An arginine in a loop of the target, an SRPBCC family protein from Actinomycetes, was the most distinctive residue of this site: the starting 75-residue minibinder met it with both acidic and nonpolar side chains. All structures and binding effects described here came from computed models of the complex, and none was measured.

Target sequence: MRLRRRAVPEPVRHRDSLLPGERVLAWATLPRAGRARSYAVATQRALHAEVLPTGRVPWDAVVRASWDEPWLDVLVDVAGAGRRRVRLELTEPGEVPVVVRERVNASIVVAQRVELRDNAGARLVGRRGSDDGVLRWDVVFDAGLDPQDPMLRDLAEAALAELRSGWGV

Starting binder: MKKLRITAVDENGKEYTFDMYYDDHDLQYDFMYAKAEDGEYYALYNNKREPVLIKYDDDGNEAKTYKIISTLVVQ

Predicted structure:
Amino acid sequence: MRLRRRAVPEPVRHRDSLLPGERVLAWATLPRAGRARSYAVATQRALHAEVLPTGRVPWDAVVRASWDEPWLDVLVDVAGAGRRRVRLELTEPGEVPVVVRERVNASIVVAQRVELRDNAGARLVGRRGSDDGVLRWDVVFDAGLDPQDPMLRDLAEAALAELRSGWGV
Amino acid sequence: MKKLRITAVDENGKEYTFDMYYDDHDLQYDFMYAKAEDGEYYALYNNKREPVLIKYDDDGNEAKTYKIISTLVVQ
């Protein structure tokens, strides 16, 4: 059986959140909320969905994403708003999960595991902004550690400062 | 970022050239909807067997289909 191409829906072609120069790489159908159809859109710069902050999150602000059909789980970190977990049901996912994985991974320019103390470590991550090219840093503690532990935070900040100095920042 | 020069024909066999920008990640996908150098938007369907460019009219219908003959990376 020969698969037909999907026509690009008008709400995807004329999406208000698209910035000049954005290229739509994939789109997915979301469940109706009693109105016109809704879509998630992935571009070379950002993930677009109405439930996201401002309807658009650049790839470097996606801390992590996971795909467990039909659920796309996205952890986003928007400056001044803190971290938010967004869960999208992709009734017709298209290539959105593939693009999300590839673009989130591509935003990472450096990732280094450090041991903070005995059997307690963290992953230090530098991400390049897809909109502005700015390098941003994050710390992901090992599973089971309390990210609010002041000692772990002090150790991680020291390790991050050392890593950042190697990158001239 | 690279420029992709696309040679394609309409249903009457008339030949056209389109220039679109991409990077290596864009071409990993079967699809791209983007503005070409002529200022118009096209949907690129990179079907391995029947690659096409589609231009939509203002009402969202497929106004014109161009069968892709070849592509060339420029610069």

That arginine, R23, and the target's helical R103 formed salt bridges with binder D23 and D26. The binder's third strand lay along target V24 and L25, while its fourth and fifth strands reached the loop carrying target R5. Each mutant carried one swap in the binder and was compared with the incumbent, the best design up to that point.

E62→Q changed a loop glutamate that formed a salt bridge with target R5. Predicted affinity fell sharply, and the mutant could not be placed reliably on the target. Glutamine has nearly the same shape without the charge, so the charge was probably what mattered.

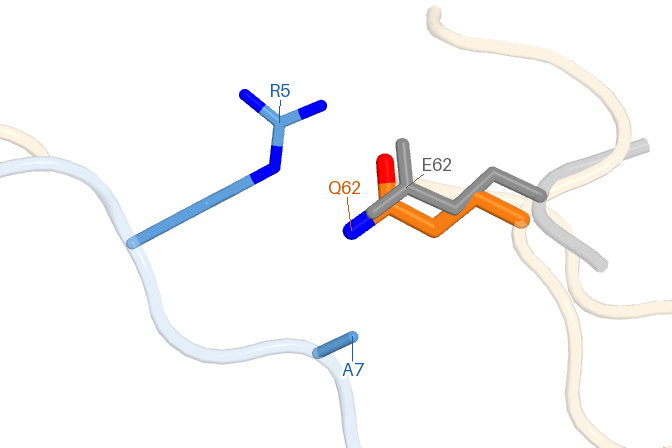
E62→Q beside target R5 and A7, with the old side chain gray, the new one orange and target residues blue. In every panel, a dashed line is a polar contact in that particular model; some don't hold up in repeat predictions, and the text doesn't count them.

D26→W replaced the loop aspartate that paired with target R23 and R103 and rested against L25. The swap was predicted to be strongly deleterious, and no dependable complex emerged. A bulky, neutral indole presumably could not stand in for a small carboxylate between the arginines.

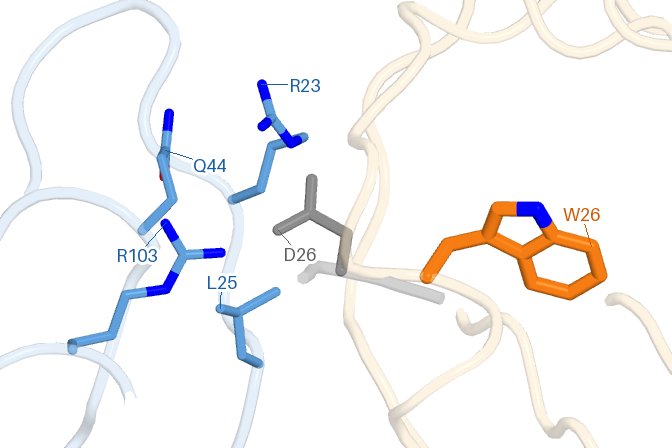
D26→W with target R23, L25, Q44 and R103.

F31→N altered a third-strand residue nestled among target V8, V24, L25 and W27. Predicted affinity was lower. The binding arrangement became uncertain, but a short polar amide would probably leave this hydrophobic patch poorly covered.

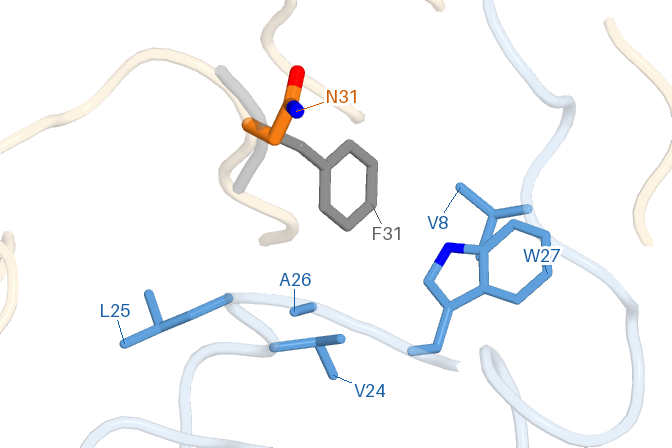
F31→N among target V8, V24, L25 and W27.

D57→A removed a loop carboxylate that only grazed target R13. It was predicted to weaken binding greatly, and left the binder's position unresolved. So faint a contact did not explain the loss; the aspartate may have shaped its loop or complemented the target's positive charge from a distance.

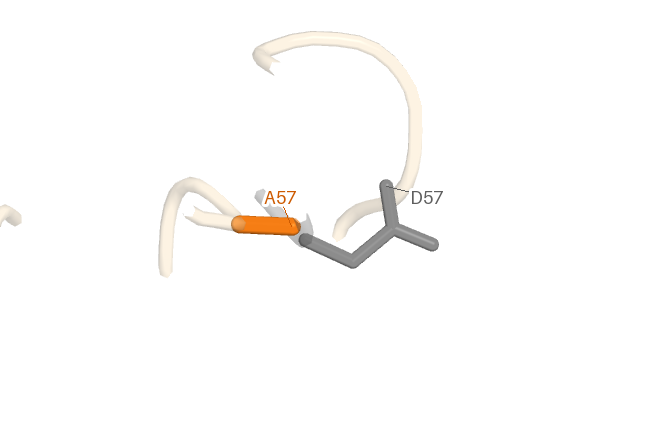
D57→A, with no target residue near enough to be drawn.

A34→V enlarged a third-strand alanine that lay against target R23. Predicted affinity dropped steeply, with no trustworthy model of the new contacts. Valine branches right beside the backbone and may have crowded this spot.

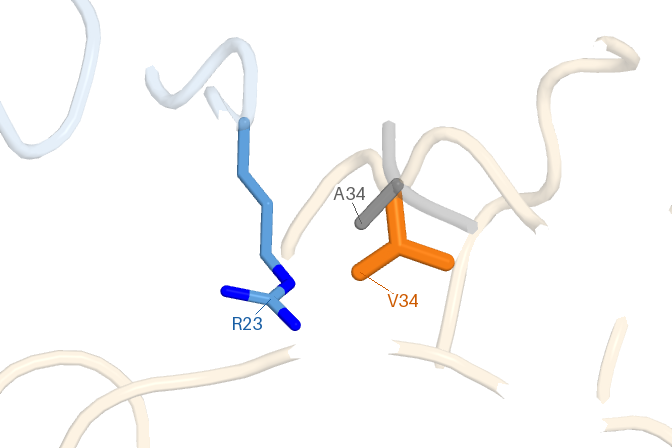
A34→V next to target R23.

A34→Y put an aromatic ring at the same position against target R23. Predicted affinity rose, and this mutant became the incumbent. Y34 kept the contact with R23, while binder M32 gained packing against target L25 and the backbone of binder G60 formed a hydrogen bond to target R13. Binder Y29 lost its packing with target E102, as did binder V52 with target R5, and binder Y56 lost its hydrogen bond to the backbone of target V8. Unlike valine, tyrosine carries its bulk away from the backbone, and its flat face plausibly suited the arginine.

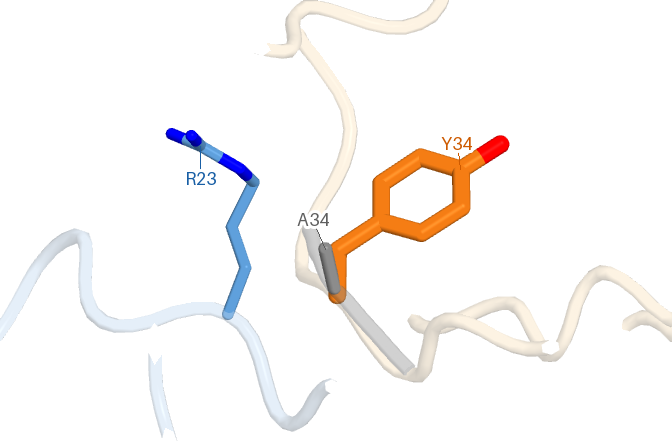
A34→Y next to target R23.

H25→D, made with Y34 in place, exchanged a loop histidine that touched target A106. Predicted affinity was far lower. D25 formed a salt bridge with target R103, but binder D23 lost its bridges to R23 and R103. The extra acid appeared to disrupt an existing charge network instead of extending it.

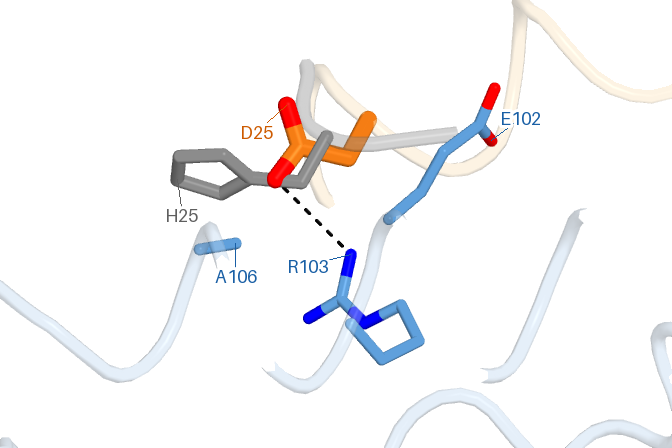
H25→D with target E102, R103 and A106.

V52→L lengthened a fifth-strand side chain that now only brushed target R5. The swap was predicted to be highly deleterious, and the complex was too uncertain to interpret. The marginal contact offered no explanation, although valine's greater preference for strands may have counted.

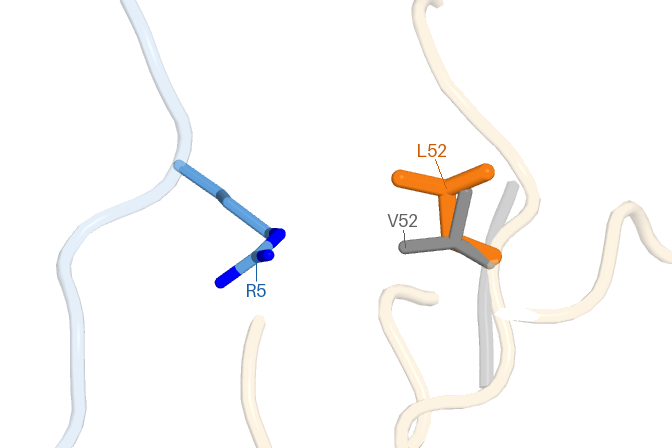
V52→L near target R5.

F31→Y added a hydroxyl to the ring seated among target V8, V24, L25 and W27. Predicted affinity fell a long way, and no convincing binding mode remained. Taken with the asparagine mutant, this suggested that the patch disfavored polar groups, even on a ring of similar size.

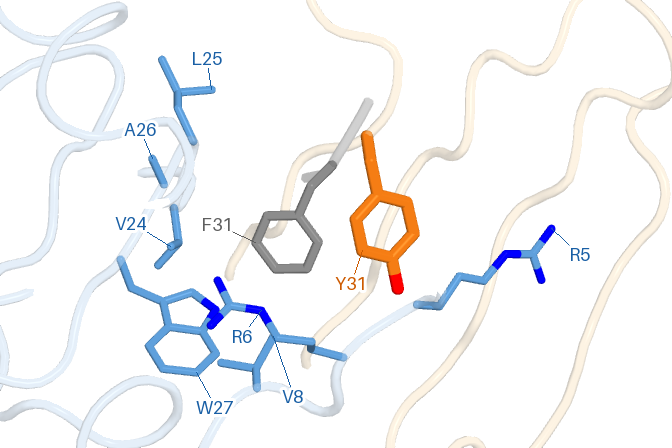
F31→Y among target V8, V24, L25 and W27.

E62→K reversed the charge of the glutamate paired with target R5. This was predicted to weaken binding severely, and the binder found no clear placement. Lysine would be expected to repel the arginine, though the glutamine mutant implied that losing the acid was already enough.

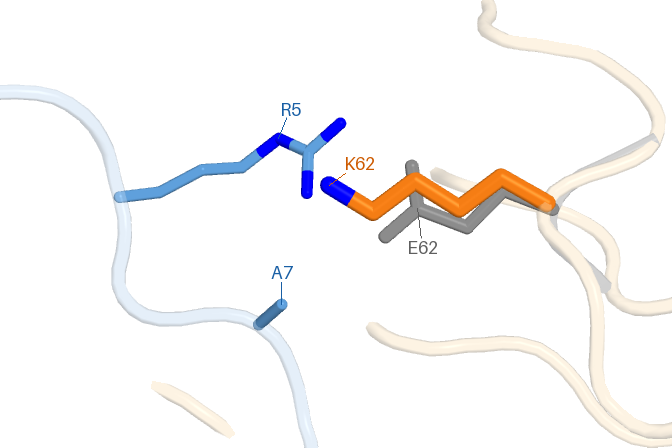
E62→K beside target R5 and A7.

Y33→A trimmed a third-strand tyrosine that lay against target R13 and V24 and shared a backbone hydrogen bond with V24. Predicted affinity fell. The backbone bond survived, but the side-chain packing vanished. Binder Y41 now touched R13, and binder Y56 regained its bond to the backbone of target V8, apparently without making up for the missing ring.

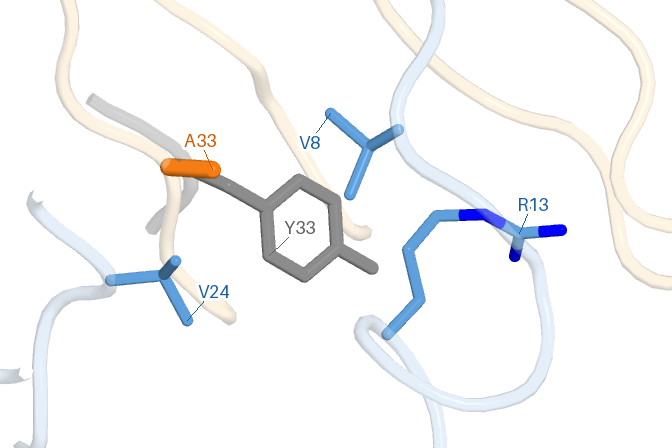
Y33→A with target V8, R13 and V24.

G60→S gave a side chain to the loop glycine whose backbone bonded to target R13. Predicted affinity was much lower, and the mutant's contacts could not be established. The loop may have needed a backbone conformation that only glycine adopts easily.

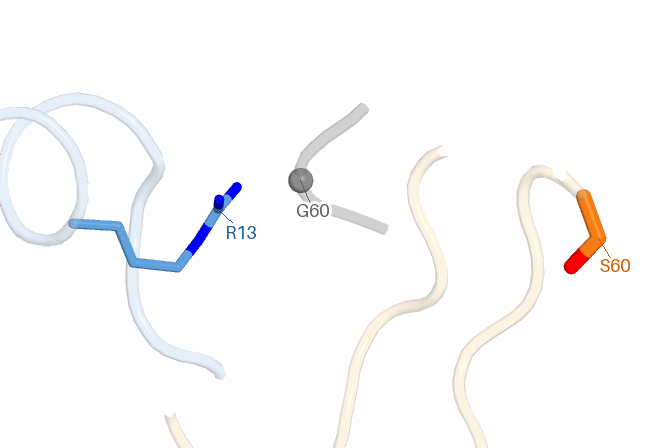
G60→S near target R13.

Y21→Q replaced a second-strand tyrosine that made only glancing contact with target R23. The swap was predicted to be very deleterious and yielded no reliable complex. The contacts did not account for this; perhaps flexible glutamine gave less support to the neighboring acidic loop.

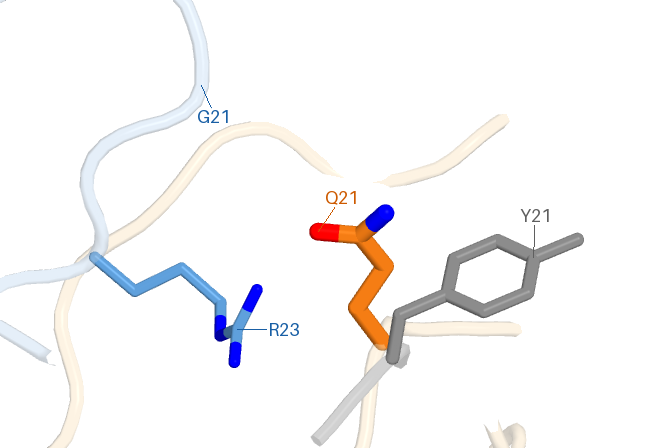
Y21→Q with target G21 and R23.

H25→N put a neutral amide in place of the histidine against target A106. Predicted affinity declined sharply, leaving the docking in doubt. Since asparagine and aspartate both fared poorly, added charge was unlikely to be the whole story, and the histidine ring itself probably contributed.

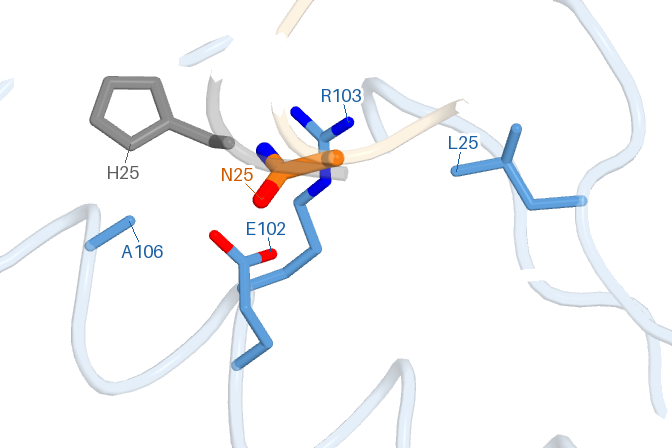
H25→N with target L25, E102, R103 and A106.

Y21→P introduced proline for the tyrosine at the fringe of target R23. It was predicted to strengthen binding, and the mutant, carrying P21 and Y34, became the incumbent. P21 sat against R23, and binder Y29 gained a hydrogen bond to target R103. Proline often disrupts strands, but at this strand's end its rigidity may have positioned the following loop in a way glutamine could not.

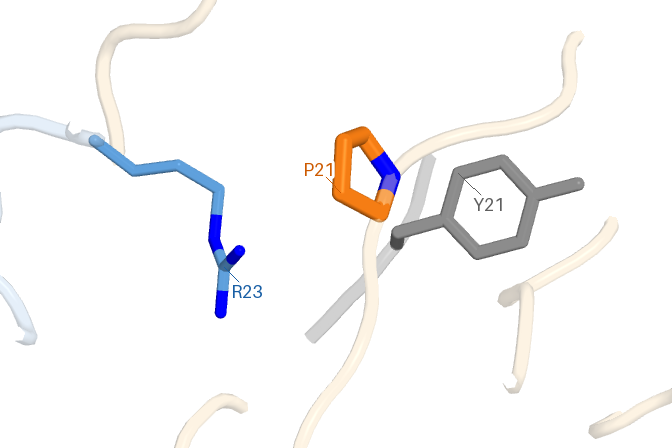
Y21→P next to target R23.

D23→Y replaced the binder's loop aspartate that bridged target R23 and R103. Predicted affinity fell heavily, and the model gave no credible arrangement. As at position 26, an aromatic ring seemed a poor substitute for a negative charge facing these arginines.

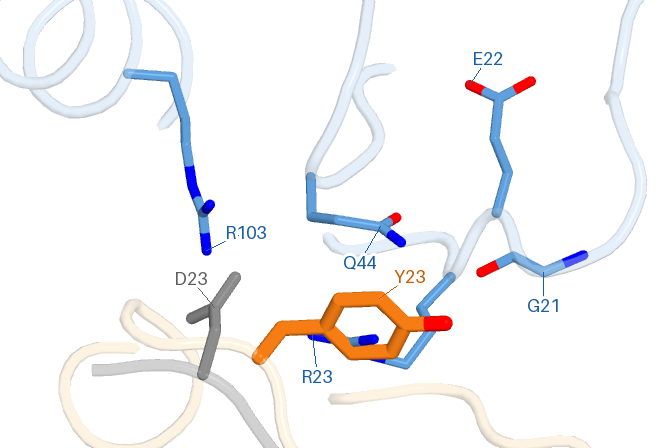
D23→Y with target E22, R23, Q44 and R103.

N47→Y enlarged a loop residue that had no consistent contact with the target. The swap was predicted to weaken binding substantially, and the interface was left undefined. No contact explained the result, though asparagine often stabilizes turns and may have done so here.

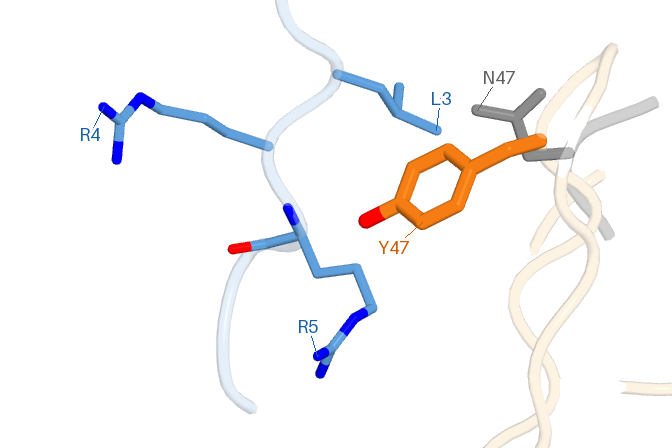
N47→Y near target L3, R4 and R5.

Y22→I exchanged a loop tyrosine that scarcely reached target R23. Predicted affinity was higher, and the swap was kept. Isoleucine made equally little contact, but the backbone of binder P21 gained a hydrogen bond to R23, and binder Q28 came to rest against target E102. The benefit was probably indirect, arising from an adjustment of the loop.

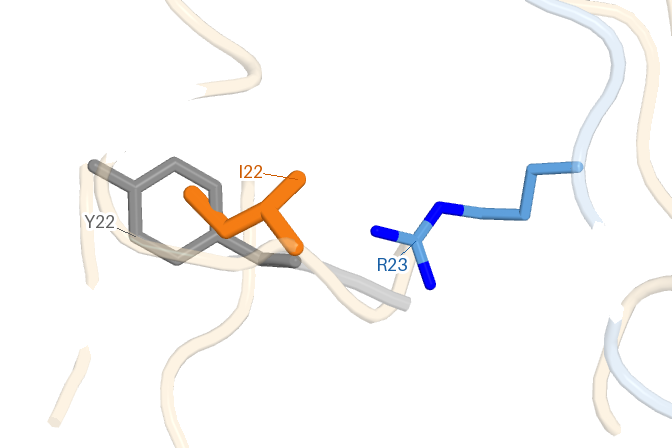
Y22→I next to target R23.

The best design overall combined A34→Y, Y21→P and Y22→I, and its predicted affinity was far higher than that of the start.

Final binder: MKKLRITAVDENGKEYTFDMPIDDHDLQYDFMYYKAEDGEYYALYNNKREPVLIKYDDDGNEAKTYKIISTLVVQ

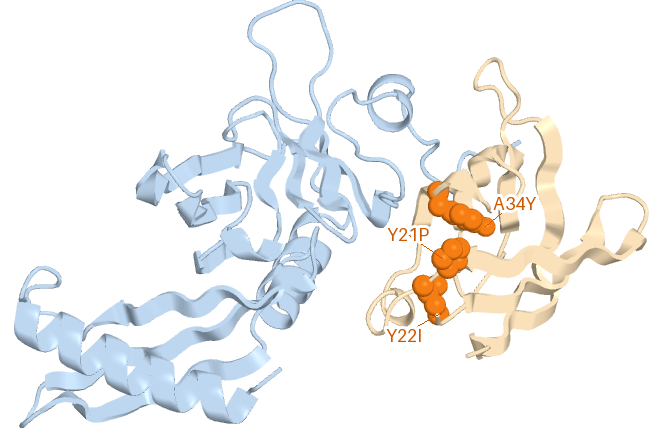
The final complex, with the target pale blue, the binder pale orange and side chains that differ from the start as orange spheres.

The predictions favored a binder that met this target's arginines with precisely placed acids: aspartates at 23 and 26 for target R23 and R103, and glutamate at 62 for target R5. Along the third strand they favored aromatic rings, with nonpolar F31 in the patch around target V24 and W27, Y33 against target R13 and V24, and Y34 against target R23. Proline and isoleucine at binder positions 21 and 22 were preferred leading into the acidic loop, as were H25 against target A106 and G60 beside target R13.

They disfavored neutralizing or reversing the key acids, replacing H25 with an acid or amide, adding polarity at 31, removing the ring at 33, and placing valine at 34 or glutamine at 21. They also favored keeping binder N47, V52 and D57, where little or no contact with the target did not make a position free to change.